# Shaping an antibody interface against a ParB/Sulfiredoxin domain-containing protein

The starting design was an antibody Fv, made of VH and VL chains, modelled against a bacterial ParB/Sulfiredoxin domain-containing protein.

Target sequence: MRKQYHFRQVGEDTYIWDVHYLVELSRDFPIEEVLLSDIQELNEAYWFPDTHPTTQQMIEHFQLIQQADLSYPIILSADGRVMDGMHRVAKAKLLDHLTIKAVRFEITPPANFINIDEDDLDYAD

Starting design: VH: QVQLVQSGAEVKKPGASVKVSCKAFGYQDDRAKIHWVRQAPGQGLEWVGWIAMFRNDTNYAQKFQGRVTMTRDTSISTAYMELSRLRSDDTAVYYCARQDRTKKAFDIWGQGTMVTVSS VL: DIQMTQSPSSVSASVGDRVTIACRASESIDKKLNWYQQRPGKAPQLLIYAADNLESGVPSRFSGSGSGTDFTLTINSLQPEDFATYYCQQRTNGKSTFGGGTKLEIK

The two are predicted to dock like this:
């Protein structure tokens, strides 16, 4: 699993979670089927909130969607927001599924970092 | 196969503003940043700041805070650096450069734009 | 604000010599240090990234070392095309700083 981070804006602060940490914390959670219609991010500008993507950027995301493995549950925060697995959500939607496998935190864990410059985060394996 | 092509040389009077463009040819990932670096004649390199191409984010060196504005137009893959209230010591070659995502280094540079500020 | 002190400011050397250029950061920057070569009238070119990684296409006579505050660039068996100015660059905390440069002249 490649090194990934989830970012969330909270007021003026940027909260950052290590996705490997979220996967480990949620490993033994019960897996639930969640309605895709409840996944708010499908109706948001998730990957490119501030710009239009280029054709090549869209192709890169389509490849990630095709490679997504639906046997792994997505990870939801306590308020039902996607912390990991947005390409799996997109794949399930393209396949006309009604639901997707998810685990959900009862309490969203504390962020691993707050306001750390993205260039100082480790993206290597 | 990324290439950066900058706008042509500019001659300005003190107090004016200058806006230099940097057009990217080739693929830019969603975290792409364009940096600006200047070099006065006979002097070293001086970092001015960066702009994220696909997010609303910039960062400027303290020396330029309040005088520099960086913008971009993603529909034409172009970054801009505008420097206001020019003075003679702003005379320099202004480079744009791409920061590589994994190397965290400037692996592609534009050809440079000479900005001359003289009365 | 991280200051980069580069030494020497200039060096004269002969073809075939070994040249070492030093760069010191005012605080620890781990390995977040890059080296660039700039030939007269040209844009800078990346030589070394993350202190000791050689950029693709750069001759193996170039090497970098260091971590923390003290870094070196070494050129083994100097060639005529190595006649240039060399800059170190730190990159931390969302900002960047270049060293003052080292001009390498052929004796």
């Amino acid at each position: 699993m490649r090194k990934q981070y989830h970012f969330r804006q909270v007021g003026e602060d940027t909260y950052i979670w290590d996705v490997h940490y979220l996967v480990e914390l949620s490993r033994d959670f019960p897996i639930e089927e969640v309605l895709l219609s409840d996944i708010q991010e499908l109706n948001e500008a998730y990957w490119f909130p501030d710009t239009h993507p280029t054709t090549q950027q869209m192709i890169e995301h389509f490849q990630l969607i095709q490679q997504a493995d639906l046997s792994y549950p997505i990870i939801l925060s306590a308020d039902g927001r996607v912390m990991d697995g947005m390409h799996r959500v997109a794949k399930a939607k393209l396949l006309d599924h009604l639901t997707i496998k998810a685990v959900r935190f009862e309490i969203t864990p504390p962020a691993n970092f707050i306001n750390i410059d993205e260039d100082d985060l480790d993206y290597a394996d | 196969q990324v290439q950066l092509v900058q706008s042509g040389a500019e001659v300005k009077k003190p107090g004016a503003s200058v806006k230099v463009s940097c057009k990217a040819f080739g693929y830019q990932d969603d975290r792409a940043k364009i940096h600006w670096v200047r070099q006065a004649p006979g002097q070293g390199l001086e970092w001015v700041g960066w702009i994220a191409m696909f997010r609303n984010d910039t960062n400027y060196a303290q020396k330029f805070q309040g005088r520099v504005t960086m913008t971009r137009d993603t529909s034409i893959s172009t970054a801009y650096m505008e420097l206001s209230r020019l003075r003679s010591d702003d005379t320099a070659v202004y480079y744009c450069a791409r920061q590589d995502r994994t190397k965290k280094a400037f692996d592609i540079w534009g050809q440079g734009t000479m900005v001359t500020v003289s009365s | 604000d991280i200051q980069m002190t580069q030494s020497p400011s200039s060096v004269s050397a002969s073809v075939g010599d070994r040249v070492t250029i030093a760069c010191r950061a005012s605080e620890s920057i781990d390995k977040k240090l890059n080296w660039y070569q700039q030939r007269p009238g040209k844009a800078p070119q990346l030589l070394i990234y993350a202190a000791d990684n050689l950029e693709s296409g750069v001759p193996s006579r170039f090497s970098g070392s260091g971590s923390g505050t003290d870094f070196t660039l070494t050129i083994n068996s100097l060639q005529p095309e190595d006649f240039a100015t060399y800059y170190c660059q730190q990159r931390t905390n969302g900002k960047s700083t270049f060293g003052g440069g080292t001009k390498l002249e052929i004796k």

All structures and binding outcomes here were computational predictions of the interface, unsupported by experiment. Residues were numbered sequentially along each chain, not by an antibody convention.

The Fv sat across two regions of the target. In the first, VH Y27, Q28 and F54 met the helix bearing target Q56, Q57 and E60, while VH D30, N56 and T74 lay against the loop bearing target F48, D50 and T51. The second was an acidic stretch, target D117 to D120. There VH R31, K33, R55 and K104 and VL K32 and R91 formed salt bridges, and VH Q99 and VL N93 added hydrogen bonds.

Each design was built on and compared with the best so far, called the working design.

## 1. VH positions 27 and 54

Two VH substitutions, Y to Q at position 27 and F to Y at position 54, sent computed binding sharply down. VH Y27 had rested on target Q56 and hydrogen-bonded to E60, while VH F54 had covered target T54 and Q57. Glutamine removed one aromatic ring, and tyrosine added a polar hydroxyl to the other. Neither could be placed reliably, so the structural cause remained uncertain.

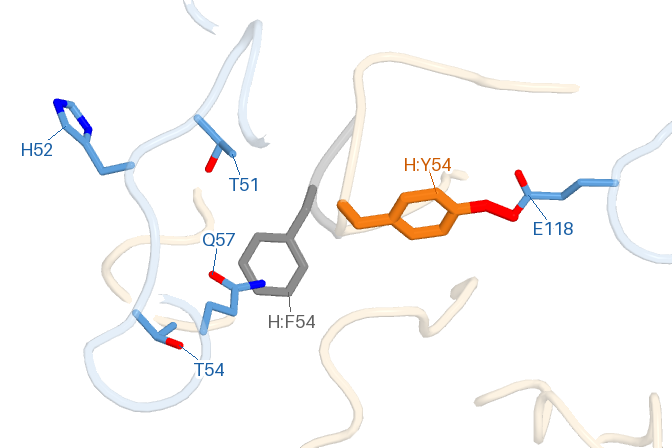
VH F to Y at position 54, with the old side chain gray, the new one orange, and target T51, H52, T54, Q57 and E118 blue. Dashes in these pictures mark polar contacts in a single prediction; some don't hold up in repeat predictions, and the text doesn't count them.

## 2. VH positions 27 and 56

With VH Y to D at position 27 and N to P at position 56, the design was expected to be a much weaker binder. No dependable pose emerged. Aspartate may have been repelled by target E60, the tyrosine's former partner. Proline, rigid and lacking a backbone NH, may have disturbed the backbone hydrogen bond that VH N56 had made with target D50.

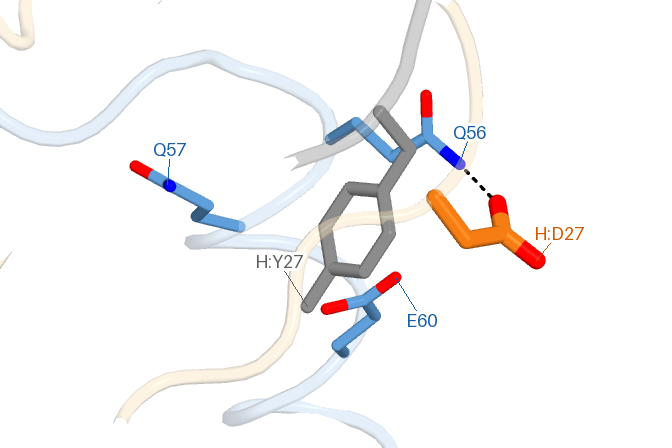
VH Y to D at position 27, beside target Q56, Q57 and E60.

## 3. VH positions 28 and 54

Pairing VH Q to L at position 28 with F to H at position 54 gave a far poorer predicted binder. VH Q28 had bonded to target Q57 through its backbone, which leucine could in principle also do. Histidine offered target T54 and Q57 a smaller, more polar ring than phenylalanine. The modelled arrangement was too uncertain to show which change mattered.

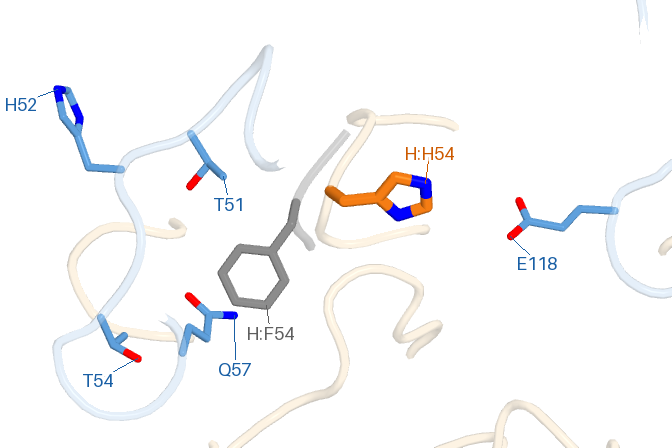
VH F to H at position 54, among target T51, H52, T54, Q57 and E118.

## 4. VH position 55 and VL position 94

This design combined VH R to G at position 55 with VL G to I at position 94, and predicted affinity decreased steeply. Glycine could not replace the salt bridge from VH R55 to target E118. Isoleucine put branched bulk where VL G94 had only grazed target D117 and D120. Either could have hurt, but the new contacts could not be established.

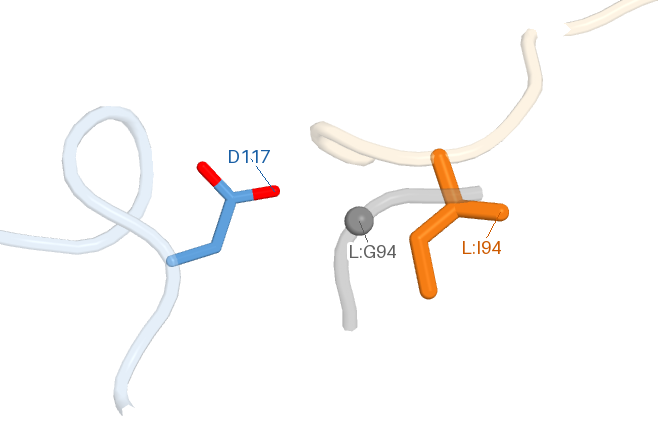
VL G to I at position 94, next to target D117.

## 5. VH positions 29 and 99

After VH D to E at position 29 and Q to G at position 99, computed binding went up, and both substitutions entered the working design. VH position 29 only brushed target Q57 with either acid, while glycine gave up the hydrogen bond from VH Q99 to target D119.

The benefit may have been indirect. VH D30 gained a hydrogen bond to target H61, VH R31 settled on target F7, and VH R101 on target Y123. These gains apparently outweighed the loss of the VH Q28 bond to target Q57 and of the salt bridges from VH K104 to target D119 and VL R91 to target D120. Neither substitution could be credited alone.

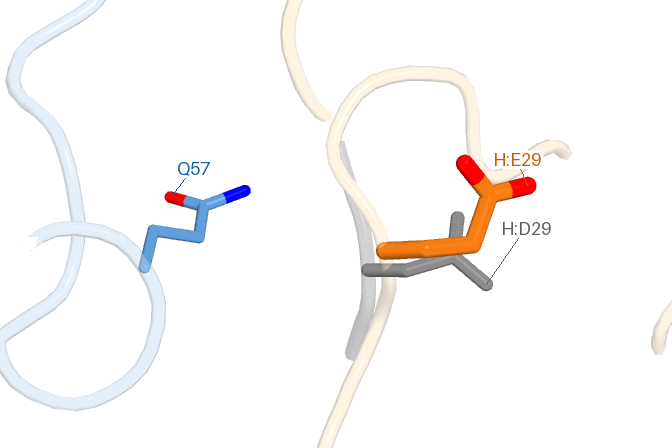
VH D to E at position 29, near target Q57.

## 6. VH positions 27 and 30

VH Y to D at position 27, together with D to S at position 30, was far inferior by the score. In the working design, VH Y27 spanned target Q56, Q57 and E60, whereas aspartate reached only Q56, albeit with a hydrogen bond. Serine lost both the packing of VH D30 on target F48 and its bond to H61. Removing the negative charge at position 30 from beside target E60 seemed too little compensation for the reduced coverage.

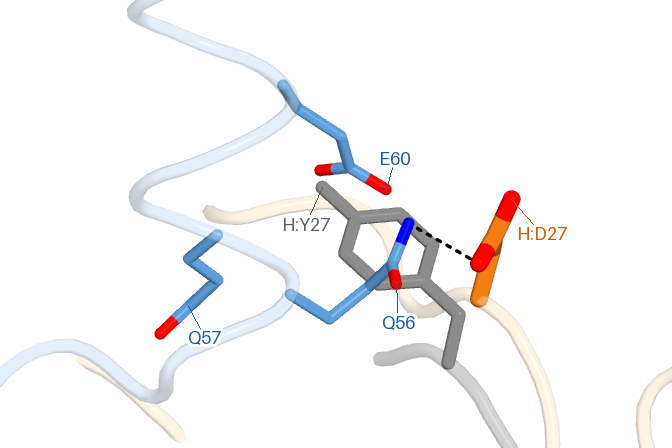
VH Y to D at position 27, with target Q56, Q57 and E60.

## 7. VH positions 54 and 101

The VH substitutions F to Y at position 54 and R to S at position 101 greatly decreased predicted affinity. The tyrosine still met target Q57 but lay against T51 instead of T54. Serine, much shorter than arginine, left target Y123 and scarcely reached D119. The shifted ring, the lost packing or the removal of positive charge near the acidic stretch could each have contributed.

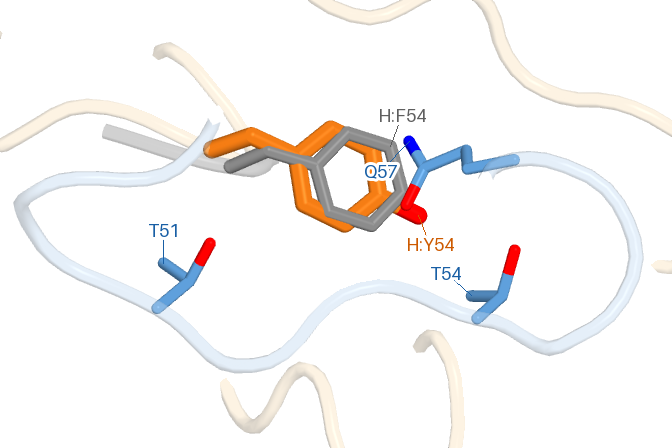
VH F to Y at position 54, alongside target T51, T54 and Q57.

## 8. VH position 99 and VL position 32

With VH G to F at position 99 and VL K to Y at position 32, the design was expected to be a much stronger binder. Both substitutions were carried forward.

VH F99 packed against target D119, where glycine had made no lasting contact. VL K32 had by now only skimmed target D120, and tyrosine had no steady partner on the target. Elsewhere, VH K33 traded a salt bridge with target D117 for one with E118, VH R55 settled on target P49, and VH Q28 regained its bond to target Q57, while VH K104 stopped packing on target D119. The phenylalanine plausibly filled empty space, although its effect was not separated from the tyrosine's.

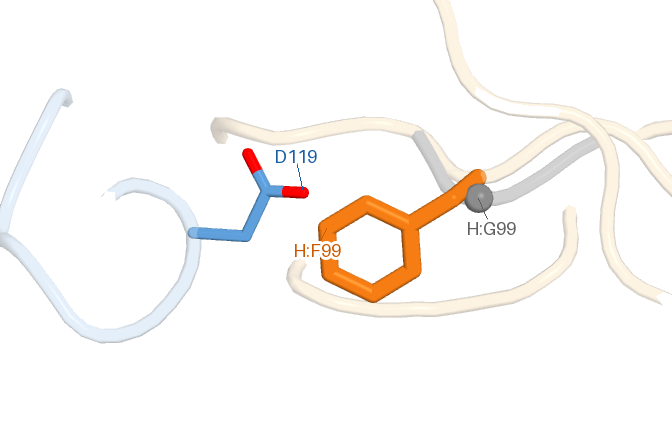
VH G to F at position 99, beside target D119.

## 9. VH positions 27 and 55

Combining VH Y to N at position 27 with R to K at position 55 produced a poorer predicted binder. Asparagine kept contact with target Q56 but not Q57 or E60. VH R55 had lain on target P49 and hydrogen-bonded to the W47 backbone, whereas lysine merely grazed target D50, T51 and E118. Charge was preserved, suggesting that side-chain shape or hydrogen bonding mattered at one or both sites.

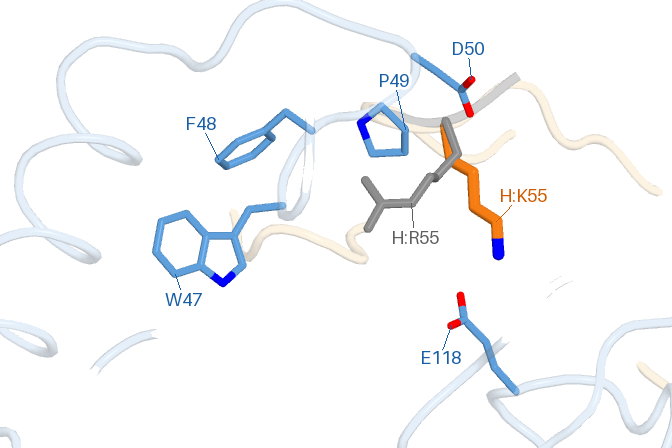
VH R to K at position 55, with target W47, F48, P49, D50 and E118.

## 10. VL position 94

A single VL substitution, G to K at position 94, drove computed binding far down. Lysine kept the backbone hydrogen bond to target D120 and added packing on D117, and further contacts appeared elsewhere, so the contacts did not explain the result. One possibility was that this loop needed glycine's small size or backbone freedom, which would also fit the isoleucine in design 4.

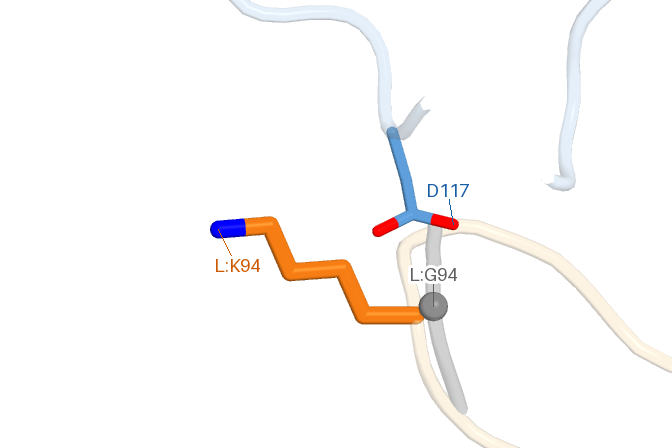
VL G to K at position 94, near target D117.

## 11. VH position 31

On its own, VH R to K at position 31 decreased predicted affinity. Lysine retained the salt bridge to target E118 but lost arginine's packing against it. VL R91 also exchanged its salt bridge with target D119 for a hydrogen bond to that residue's backbone. Keeping the charge was apparently not enough to preserve the surrounding fit.

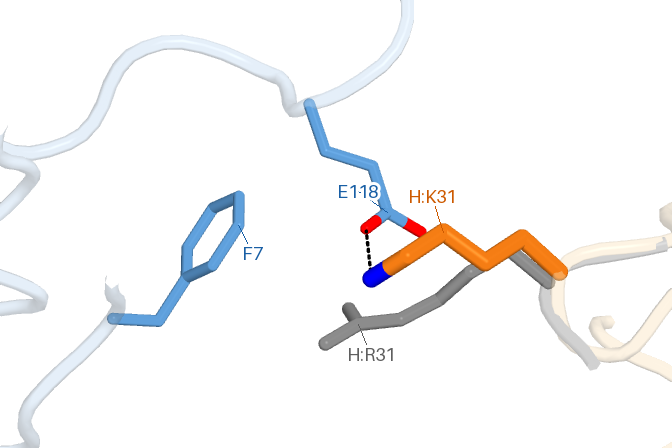
VH R to K at position 31, beside target F7 and E118.

## 12. VH positions 33 and 56

The design with VH K to N at position 33 and N to K at position 56 was a much poorer predicted binder. VH K33 had formed salt bridges with target E118 and D119, while neutral asparagine only packed on and hydrogen-bonded to D119. At VH position 56, lysine lost asparagine's hydrogen bonds and packing with target D50, despite its complementary charge. New bonds from VH H35 to target D119 and VH W50 to target D117 evidently did not compensate.

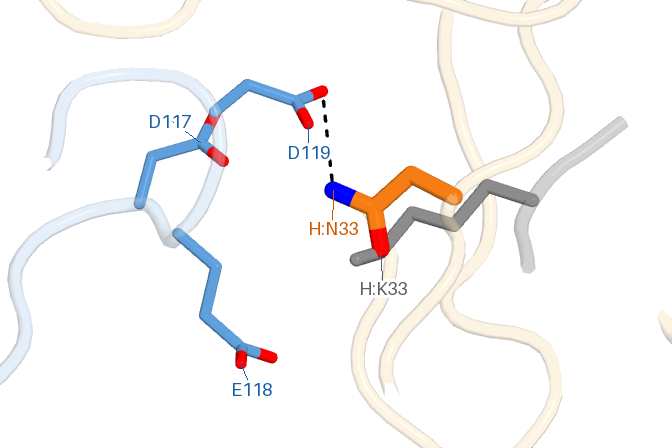
VH K to N at position 33, facing target D117, E118 and D119.

## 13. VH position 56 and VL position 94

When VH N to L at position 56 accompanied VL G to Q at position 94, computed binding went down steeply. Leucine preserved the packing and backbone bond with target D50, but its nonpolar side chain could not hydrogen-bond. Glutamine lay against target D117 and lost glycine's backbone bond to D120. The result fitted a preference for both original residues without separating their effects.

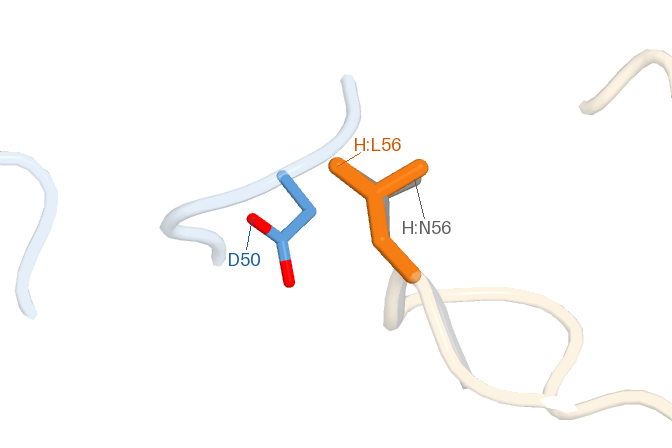
VH N to L at position 56, next to target D50.

## 14. VH position 31

On its own, VH R to H at position 31 increased predicted affinity, and it joined the working design. Histidine made only glancing contact with target E118, giving up arginine's salt bridge and packing. Neighbouring VH D30 gained a hydrogen bond to target Q57, while VH Q28, VH K104 and VL R91 lost polar contacts.

These changes did not readily explain the gain, though a compact ring may have suited the local loop. With histidine above arginine and lysine below it, a salt bridge here appeared dispensable.

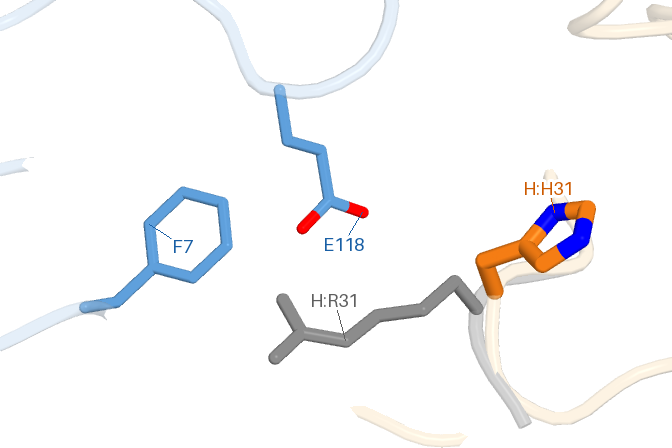
VH R to H at position 31, beside target F7 and E118.

## 15. VH position 27 and VL position 91

VH Y to F at position 27 with VL R to A at position 91 was far inferior by the score. Without the hydroxyl, the VH ring only brushed target Q56 instead of spanning Q56, Q57 and E60. Alanine erased the salt bridges from VL R91 to target D117 and D120. Both regions of the interface lost contacts, so the cost could not be assigned to one substitution.

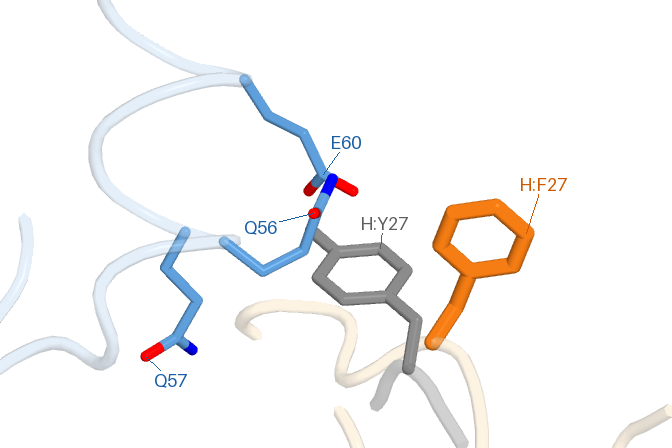
VH Y to F at position 27, near target Q56, Q57 and E60.

## The resulting design and what the predictions favored

Design 14 was the best overall and was expected to be a much stronger binder than the start. It carried VH D to E at position 29, R to H at position 31 and Q to F at position 99 (by way of glycine), plus VL K to Y at position 32.

Final design: VH: QVQLVQSGAEVKKPGASVKVSCKAFGYQEDHAKIHWVRQAPGQGLEWVGWIAMFRNDTNYAQKFQGRVTMTRDTSISTAYMELSRLRSDDTAVYYCARFDRTKKAFDIWGQGTMVTVSS VL: DIQMTQSPSSVSASVGDRVTIACRASESIDKYLNWYQQRPGKAPQLLIYAADNLESGVPSRFSGSGSGTDFTLTINSLQPEDFATYYCQQRTNGKSTFGGGTKLEIK

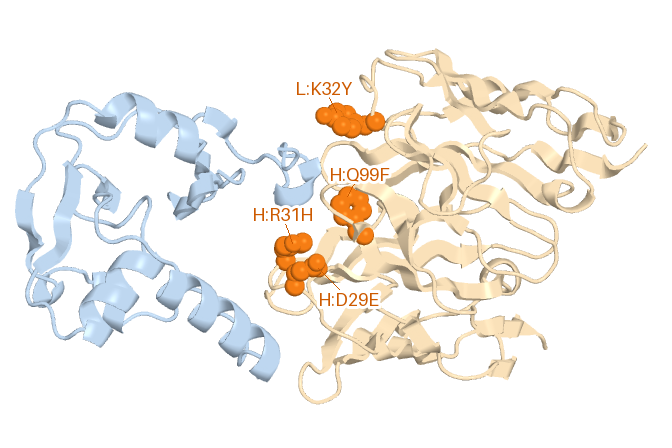
The whole final complex, with the target pale blue, the binder pale orange and side chains differing from the start as orange spheres.

Against target F48 to H61, the predictions favored aromatic packing and well-placed hydrogen bonds. VH Y27 covered target Q56, Q57 and E60, and VH F54 covered target T54 and Q57. VH D30 bonded to target Q57 and H61, the long VH R55 rested on target P49, and the small amide of VH N56 held target D50.

Against target D117 to D120, they favored positive side chains at VH K33, VH R101 and VL R91, with an aromatic ring at VH position 99 on target D119. In both regions, most of this evidence came from paired substitutions. The preferences isolated directly were histidine over arginine or lysine at VH position 31, and glycine over lysine at VL position 94.

The predictions disfavored designs that replaced VH Y27, F54 or N56, neutralized those basic residues, or put a side chain on VL G94. Even on this acidic surface, they favored positive charge only where the side chain also fitted.